Designing a Minibinder for a Ricin B Lectin Domain

The target is a ricin B lectin domain-containing protein from Crossiella, and the sequence used here may be just one domain of it.

Target sequence: MRNRRTAAAALATGMLMTTMGLLSAGTANAAGDYENVQLVPRHAPTMCMEVVDASTQHAADVRLANCTGGAHQRWDVNHVGGNVYEIRPRHSGDKCLDVAWAGTHSGANVLQANCERRTNQRWWQRETSDGYREFLPTHTGGKCLDVKDAAKTHGTDIIQSGCWGGNNQQWKAVV

Starting minibinder, 64 residues: EDVDVDMNKVKSFEHYDIGDGDFVIIFYQKDSDLPIYVYGNVNDPDLETREITKEEAKKYEKYK

The site on the target combines strand residues, including Trp124, Arg126 and Glu127, with loops that carry Asn83, Arg117 to Thr119, and Thr138 to Gly142. Residues numbered above 64 always belong to the target, and lower numbers belong to the binder unless stated otherwise.

All structures and binding outcomes here are a computer model's predictions, not measurements. Each mutant is compared with the reference, the best design so far, which at first is the starting minibinder.

1. What happens when N8Y and F23L are made together? Predicted binding is much weaker. In the reference, the loop residue Asn8 hydrogen bonds to the backbone of Glu127, while Phe23, on the second strand, rests against Thr119 and His139. The mutant cannot be placed reliably on the target. Losing either the small amide or the flat ring could be responsible, and neither swap is kept.

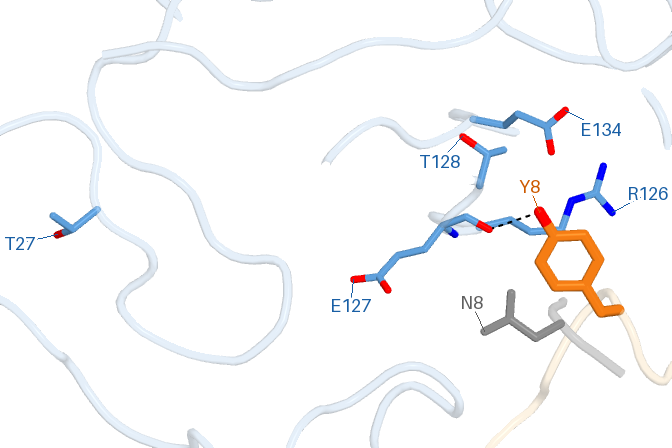
N8Y near the target's Arg126, Glu127 and Thr128, with the old side chain in gray, the new one in orange and target residues in blue. In every panel, a dashed line is a polar contact in that particular model; the text goes by what most predictions agree on, which may be fewer bonds.

2. How does the binder fare with N41E and L47N? The pair is predicted to be severely damaging. Asn41, on the third strand, only grazes Thr119, whereas Leu47 lies in a loop against Trp124. No dependable pose emerges for the mutant, but a polar amide is plausibly a poor substitute for leucine beside an indole ring. The reference stands.

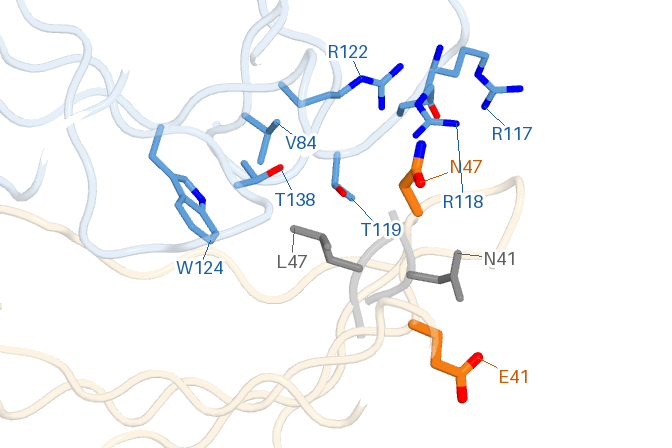
L47N and N41E, laid onto the earlier pose, with the target's Thr119, Trp124 and Thr138.

3. What about three conservative swaps, V5I, F27Y and N43D? Predicted affinity decreases sharply, and all are dropped. Val5 in a loop and Phe27 on the second strand both touch Trp124, and the loop residue Asn43 hydrogen bonds to Arg118. The swaps add only a methyl group, a hydroxyl and a charge, yet the model finds no convincing complex, leaving the cause unresolved.

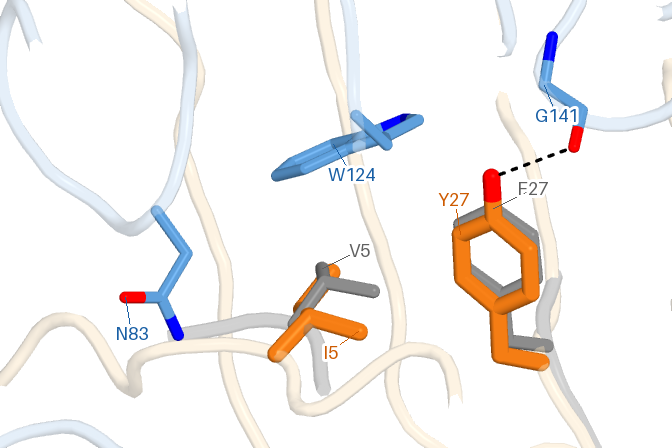
F27Y and V5I beside the target's Asn83, Trp124 and Gly141.

4. What does P45G do in a binder loop? It is predicted to be beneficial, and this mutant becomes the reference. Proline leans on Arg117, whereas glycine makes a backbone-to-backbone hydrogen bond with it. The binder shifts, Asp44 takes over from Val42 in bonding to the backbone of Thr119, and Met7 reaches Gln125. Removing proline's rigid ring probably frees the loop to line up with the target's main chain.

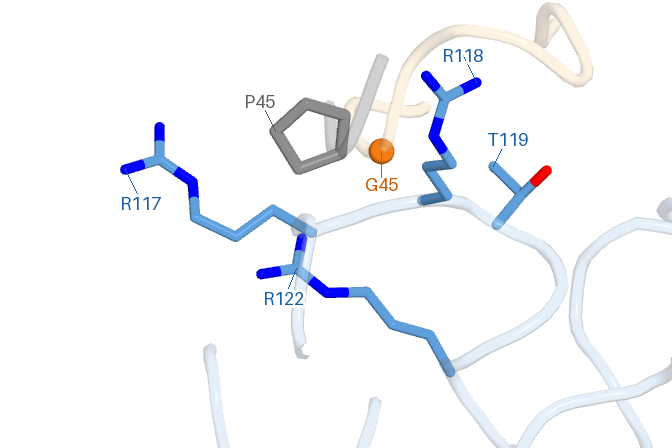
P45G with the target's Arg117, Arg118, Thr119 and Arg122.

5. Suppose two glutamates arrive at once, as F27E and G45E? They are predicted to be tolerated, with no clear gain, so the reference stays. Phe27 contacts Trp124 and Gly141, while Glu27 meets Gly82 and Asn83 and hydrogen bonds to Trp124 and the Asn83 backbone. Glu45 touches Arg117 without glycine's backbone bond. The binder sits in a different pose, where new polar contacts may offset what is lost.

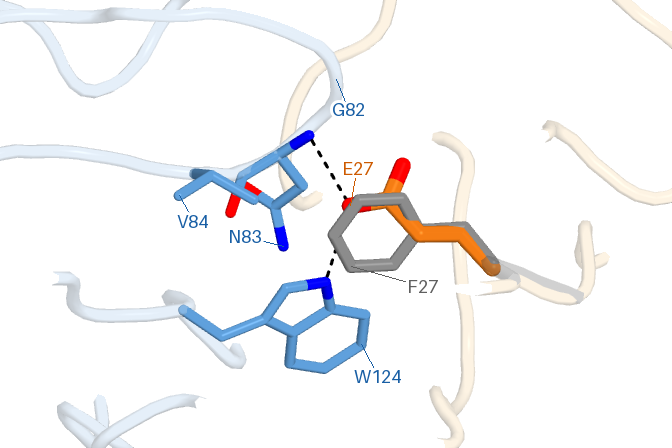
F27E, with the old binder laid onto the new pose, near the target's Gly82, Asn83 and Trp124.

6. What follows from I25T alone, on the second strand? Predicted binding is far weaker, and the swap is set aside. Isoleucine fits against Trp124, Thr140 and Gly141, but the smaller, more polar threonine leaves Trp124 and only brushes the other two. The hydrogen bonds from His15 to His139 and from Asn43 to Arg118 also vanish. In this setting, the lost packing and bonds seem to outweigh gains elsewhere, such as Phe23 reaching Thr138.

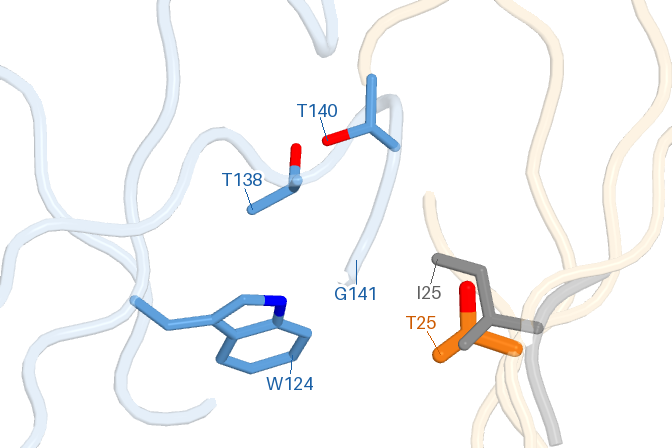
I25T among the target's Trp124, Thr138, Thr140 and Gly141.

7. Where do D4R, F23I and I25A take the design? The combination is predicted to be strongly deleterious and is discarded. It reverses the charge of Asp4, a loop residue next to Gly82, removes the Phe23 ring from Thr119 and His139, and trims Ile25 to a methyl group. Thinner packing along the second strand is a reasonable suspect, though there is no trustworthy pose to confirm it.

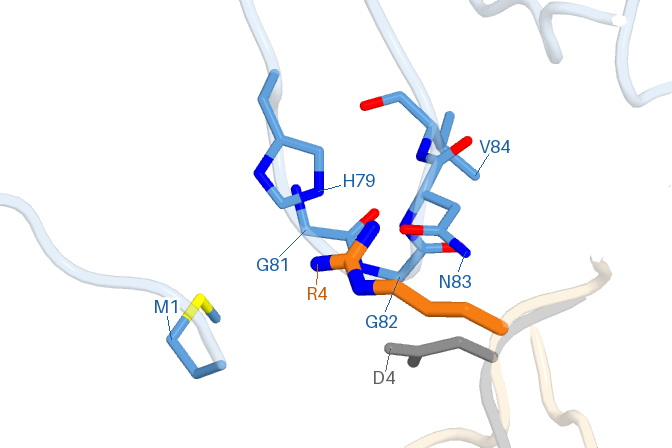
D4R, laid onto the earlier pose, near the target's Gly81, Gly82 and Asn83.

8. How do V5Y, F23L and F27W work out together? Predicted affinity decreases greatly, so the reference is unchanged. Val5 and Phe27 both lie against Trp124 and both grow larger, while position 23 gives up its ring beside His139. The mutant's placement is uncertain. Crowding at Trp124 is one possibility, and F23L, shared with the first mutant, is another.

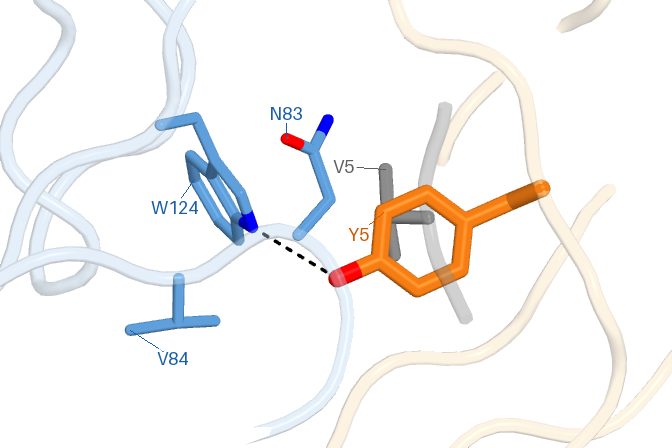
V5Y with the target's Asn83, Val84 and Trp124.

9. What is the effect of L47K by itself? It is predicted to be highly damaging, and leucine stays. Leu47 nestles against Trp124 and Thr138, whereas lysine makes only glancing contact with Val84 and Thr138. The binder shifts, Ile25 and Phe27 leave Gly141, and Asn43 loses its bond to Arg118. This single swap suggests that the spot needs a nonpolar side chain, since a charge is costly to shield from water.

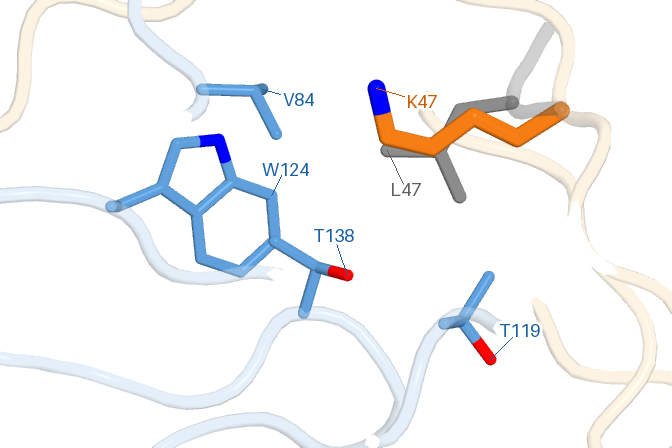
L47K near the target's Val84, Trp124 and Thr138.

10. What comes of combining F13P, F23Y and G45P? Predicted binding is much weaker, and none is carried forward. In the reference, Phe13 on the first strand covers Gly141 and Gly142, Phe23 meets Thr119 and His139, and Gly45 bonds to Arg117. Proline tends to disrupt strands, and at position 45 it undoes an earlier gain. With no credible pose, the role of the new hydroxyl at 23 cannot be separated from these effects.

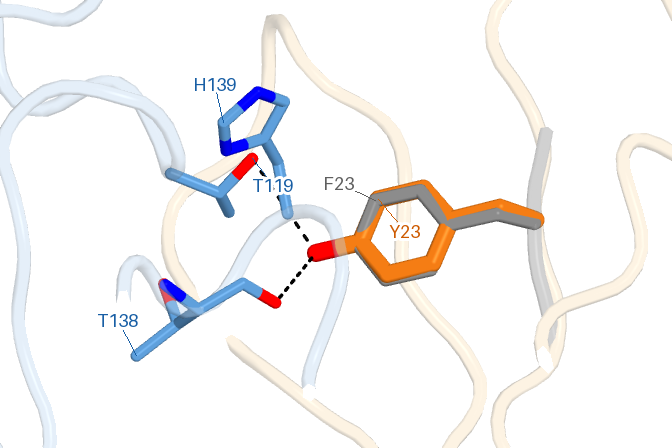
F23Y beside the target's Thr119, Thr138 and His139.

11. How does the small loop swap D4S turn out? Predicted affinity decreases, so aspartate remains. Asp4 touches Gly82, and serine keeps that contact while adding packing and a hydrogen bond with Asn83. However, the pose shifts and Leu47 comes away from Trp124. The local gain apparently fails to repay the loss of nonpolar contact elsewhere.

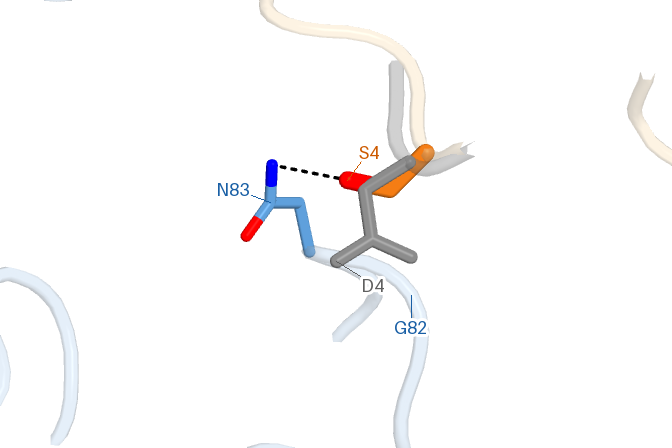
D4S with the target's Gly82 and Asn83.

12. What do two tyrosines, V5Y and H15Y, bring? Together they are predicted to be advantageous, and the mutant becomes the reference. Tyr5 keeps valine's backbone bond to Asn83, now lies against that residue, and trades packing on Trp124 for a hydrogen bond to it. On the first strand, Tyr15 stays against Thr140 but lacks histidine's bond to the His139 backbone. Asn8 gains a further hydrogen bond to Glu127, and the Val10 backbone bonds to Arg126, although some packing is lost elsewhere. The richer polar network may explain the gain, but neither swap can be credited alone.

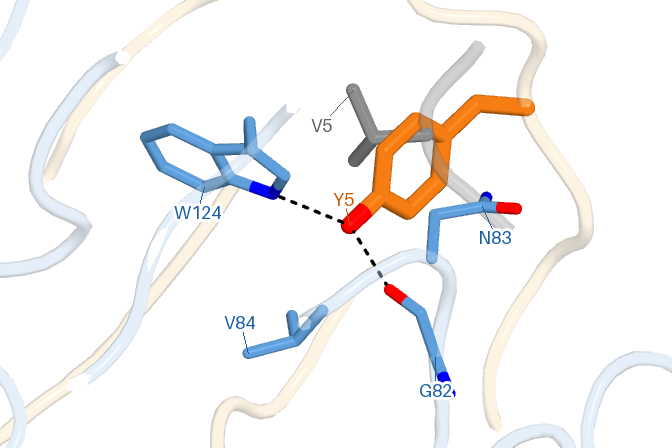
V5Y, with the old binder laid onto the new pose, beside the target's Asn83 and Trp124.

13. What if E1A, Y5R and R50K are introduced? Predicted binding is far weaker, and the reference holds. Glu1 only skims the target's Arg4, and Arg50, on the fourth strand, has no lasting target contact. Suspicion therefore falls on Y5R, which puts a flexible cation in place of the ring engaging Asn83 and Trp124. The mutant has no reliable pose, however, and the other swaps cannot be cleared.

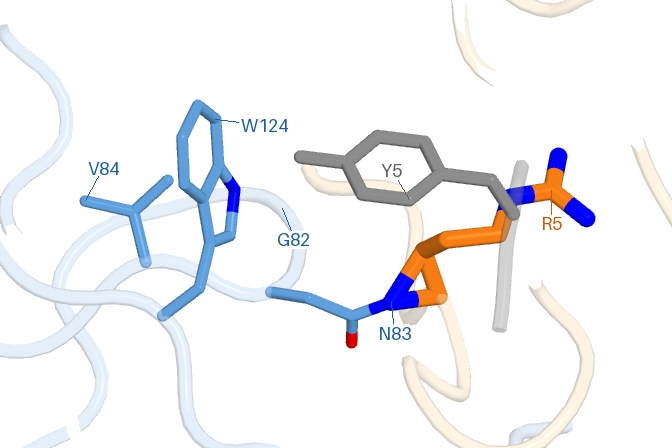
Y5R near the target's Gly82, Asn83, Val84 and Trp124.

14. How does the design respond to K11Q, on the first strand? The swap is predicted to be neutral and is not adopted here. Lysine has no consistent contact with the target, and glutamine only just reaches Arg126. Removing a positive charge near an arginine might seem useful, but this side chain appears too peripheral to matter much.

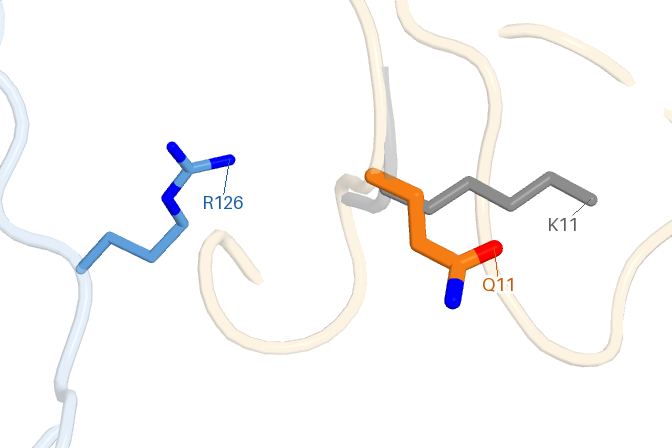
K11Q with the target's Arg126.

15. What about two beta-branched residues, from F27I and G45T? Predicted affinity decreases steeply, and both are rejected. In the reference, Phe27 rests on Trp124, and the Gly45 backbone hydrogen bonds to Arg117 and Arg122. Threonine may restrict the loop shape behind those bonds, or isoleucine may fit the indole poorly. The modelled complex is too uncertain to decide.

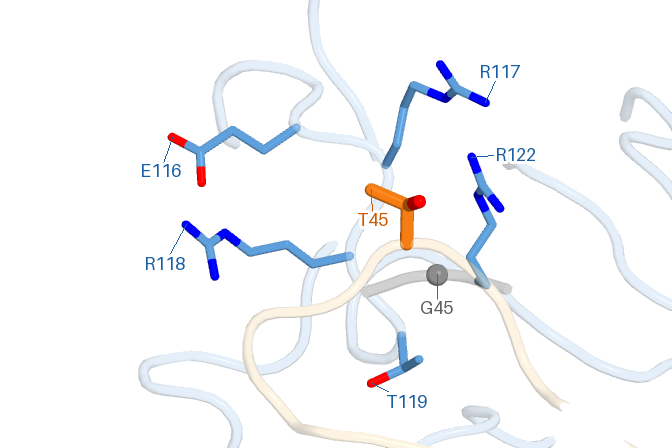
G45T among the target's Arg117, Arg118, Thr119 and Arg122.

16. Where does added nonpolar bulk lead, with V3I and L47F? The pair is predicted to be very deleterious and is not kept. Val3, in a loop, makes no persistent target contact, while Leu47 sits against Trp124 and Thr138. No well-defined pose results. A rigid phenyl ring may not fit where leucine does, although the swap at position 3 could also contribute.

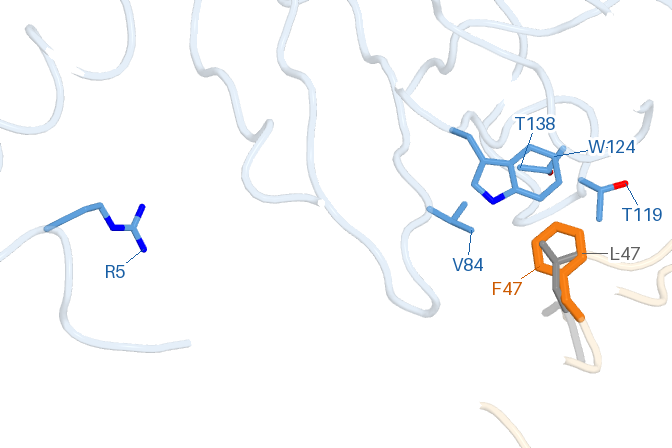
L47F with the target's Val84, Thr119, Trp124 and Thr138.

17. What does E1F do at the binder's amino terminus? Predicted binding is much weaker, so glutamate stays. Glu1 hardly reaches the target's Arg4, whereas phenylalanine settles on Gly81. Asp44 gains a backbone bond to Thr119, but Tyr5 stops packing against Asn83, and hydrogen bonds from Asn8 to Glu127 and from Val10 to Arg126 disappear. The new contact may pull the opening loop away from more valuable ones.

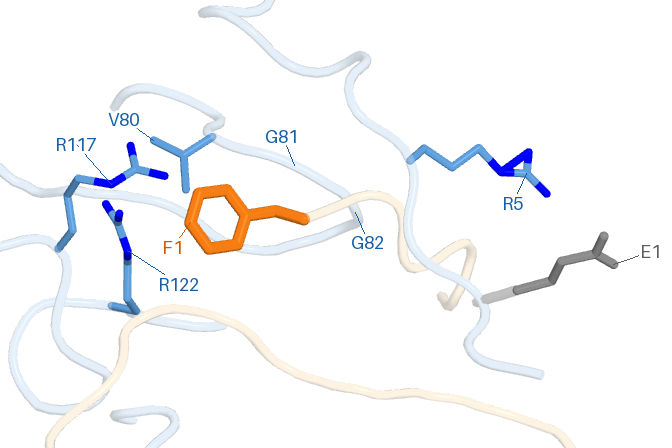
E1F, with the old binder laid onto the new pose, near the target's Val80, Gly81 and Gly82.

18. What results when K11Q and I25T return alongside F27M? Predicted affinity increases, and all three enter the reference. Gln11 again just reaches Arg126, and Thr25 again gives up isoleucine's packing, only brushing Thr140 and Gly141. Met27 replaces phenylalanine against Trp124, Phe23 adds contact with Thr138, and Asp44 bonds to the Thr119 backbone. I25T alone is predicted to be very damaging in the sixth mutant, so its effect seems to depend on context. Flexible methionine may accommodate it, but this design also carries Tyr5, Gln11 and Tyr15, and the contacts do not single out a cause.

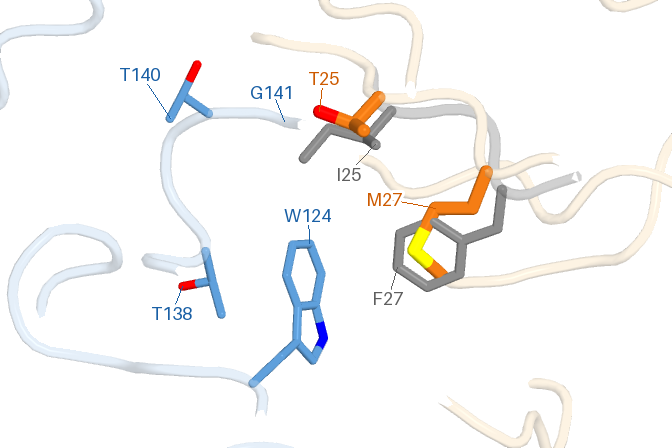
I25T and F27M with the target's Trp124, Thr138, Thr140 and Gly141.

19. How does lengthening a loop side chain with V42L play out? Predicted binding is essentially unchanged, and valine is retained. Val42 lightly touches Arg118 and Thr119, while leucine extends to lie against His139. An added contact evidently need not bring a net gain.

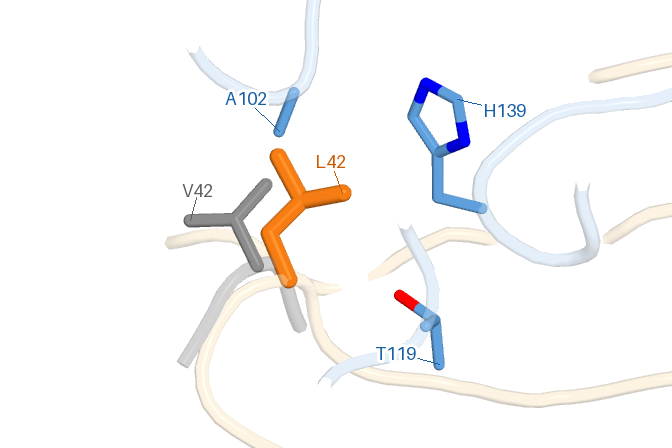
V42L near the target's Ala102, Thr119 and His139.

The best design overall is the eighteenth mutant, which carries V5Y, K11Q, H15Y, I25T, F27M and P45G. Its predicted binding is far stronger than that of the starting minibinder, and its interface is modelled with confidence.

Final sequence: EDVDYDMNKVQSFEYYDIGDGDFVTIMYQKDSDLPIYVYGNVNDGDLETREITKEEAKKYEKYK

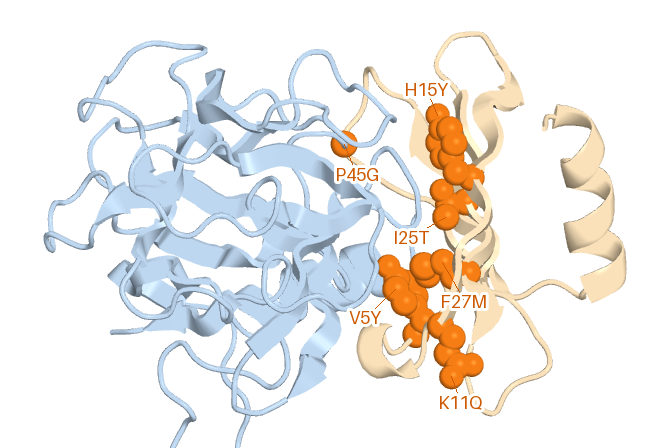
The whole final complex, with the target in pale blue, the binder in pale orange and side chains that differ from the start as orange spheres.

So what does this target want from a binder? The predictions favor nonpolar side chains around its Trp124, supplied by the binder's Met7, Met27, Val38 and Leu47. Leucine is preferred at 47, where lysine alone is predicted to be highly damaging and mutants containing asparagine or phenylalanine also fare badly. The aromatic Phe13, Tyr15 and Phe23 cover the target loop from Thr138 to Gly142. Every mutant that replaces Phe13 or Phe23 has much weaker predicted binding, though each includes other swaps.

Around this core, the predictions favor polar contacts from two binder loops. In one, Tyr5 bonds to Asn83 and Trp124, Asn8 to Glu127, and the Val10 backbone to Arg126. In the other, Asp44 and a flexible Gly45 pair with the target's backbone at Thr119 and Arg117, while Asp46 forms a salt bridge with Arg122.

The predictions argue against proline at 45, and against phenylalanine at 1 or serine at 4, whose new contacts come at the expense of existing ones. They support Tyr5 and Tyr15 as a pair, and threonine at 25 only together with Gln11, Met27 and those tyrosines, so these swaps are best kept together.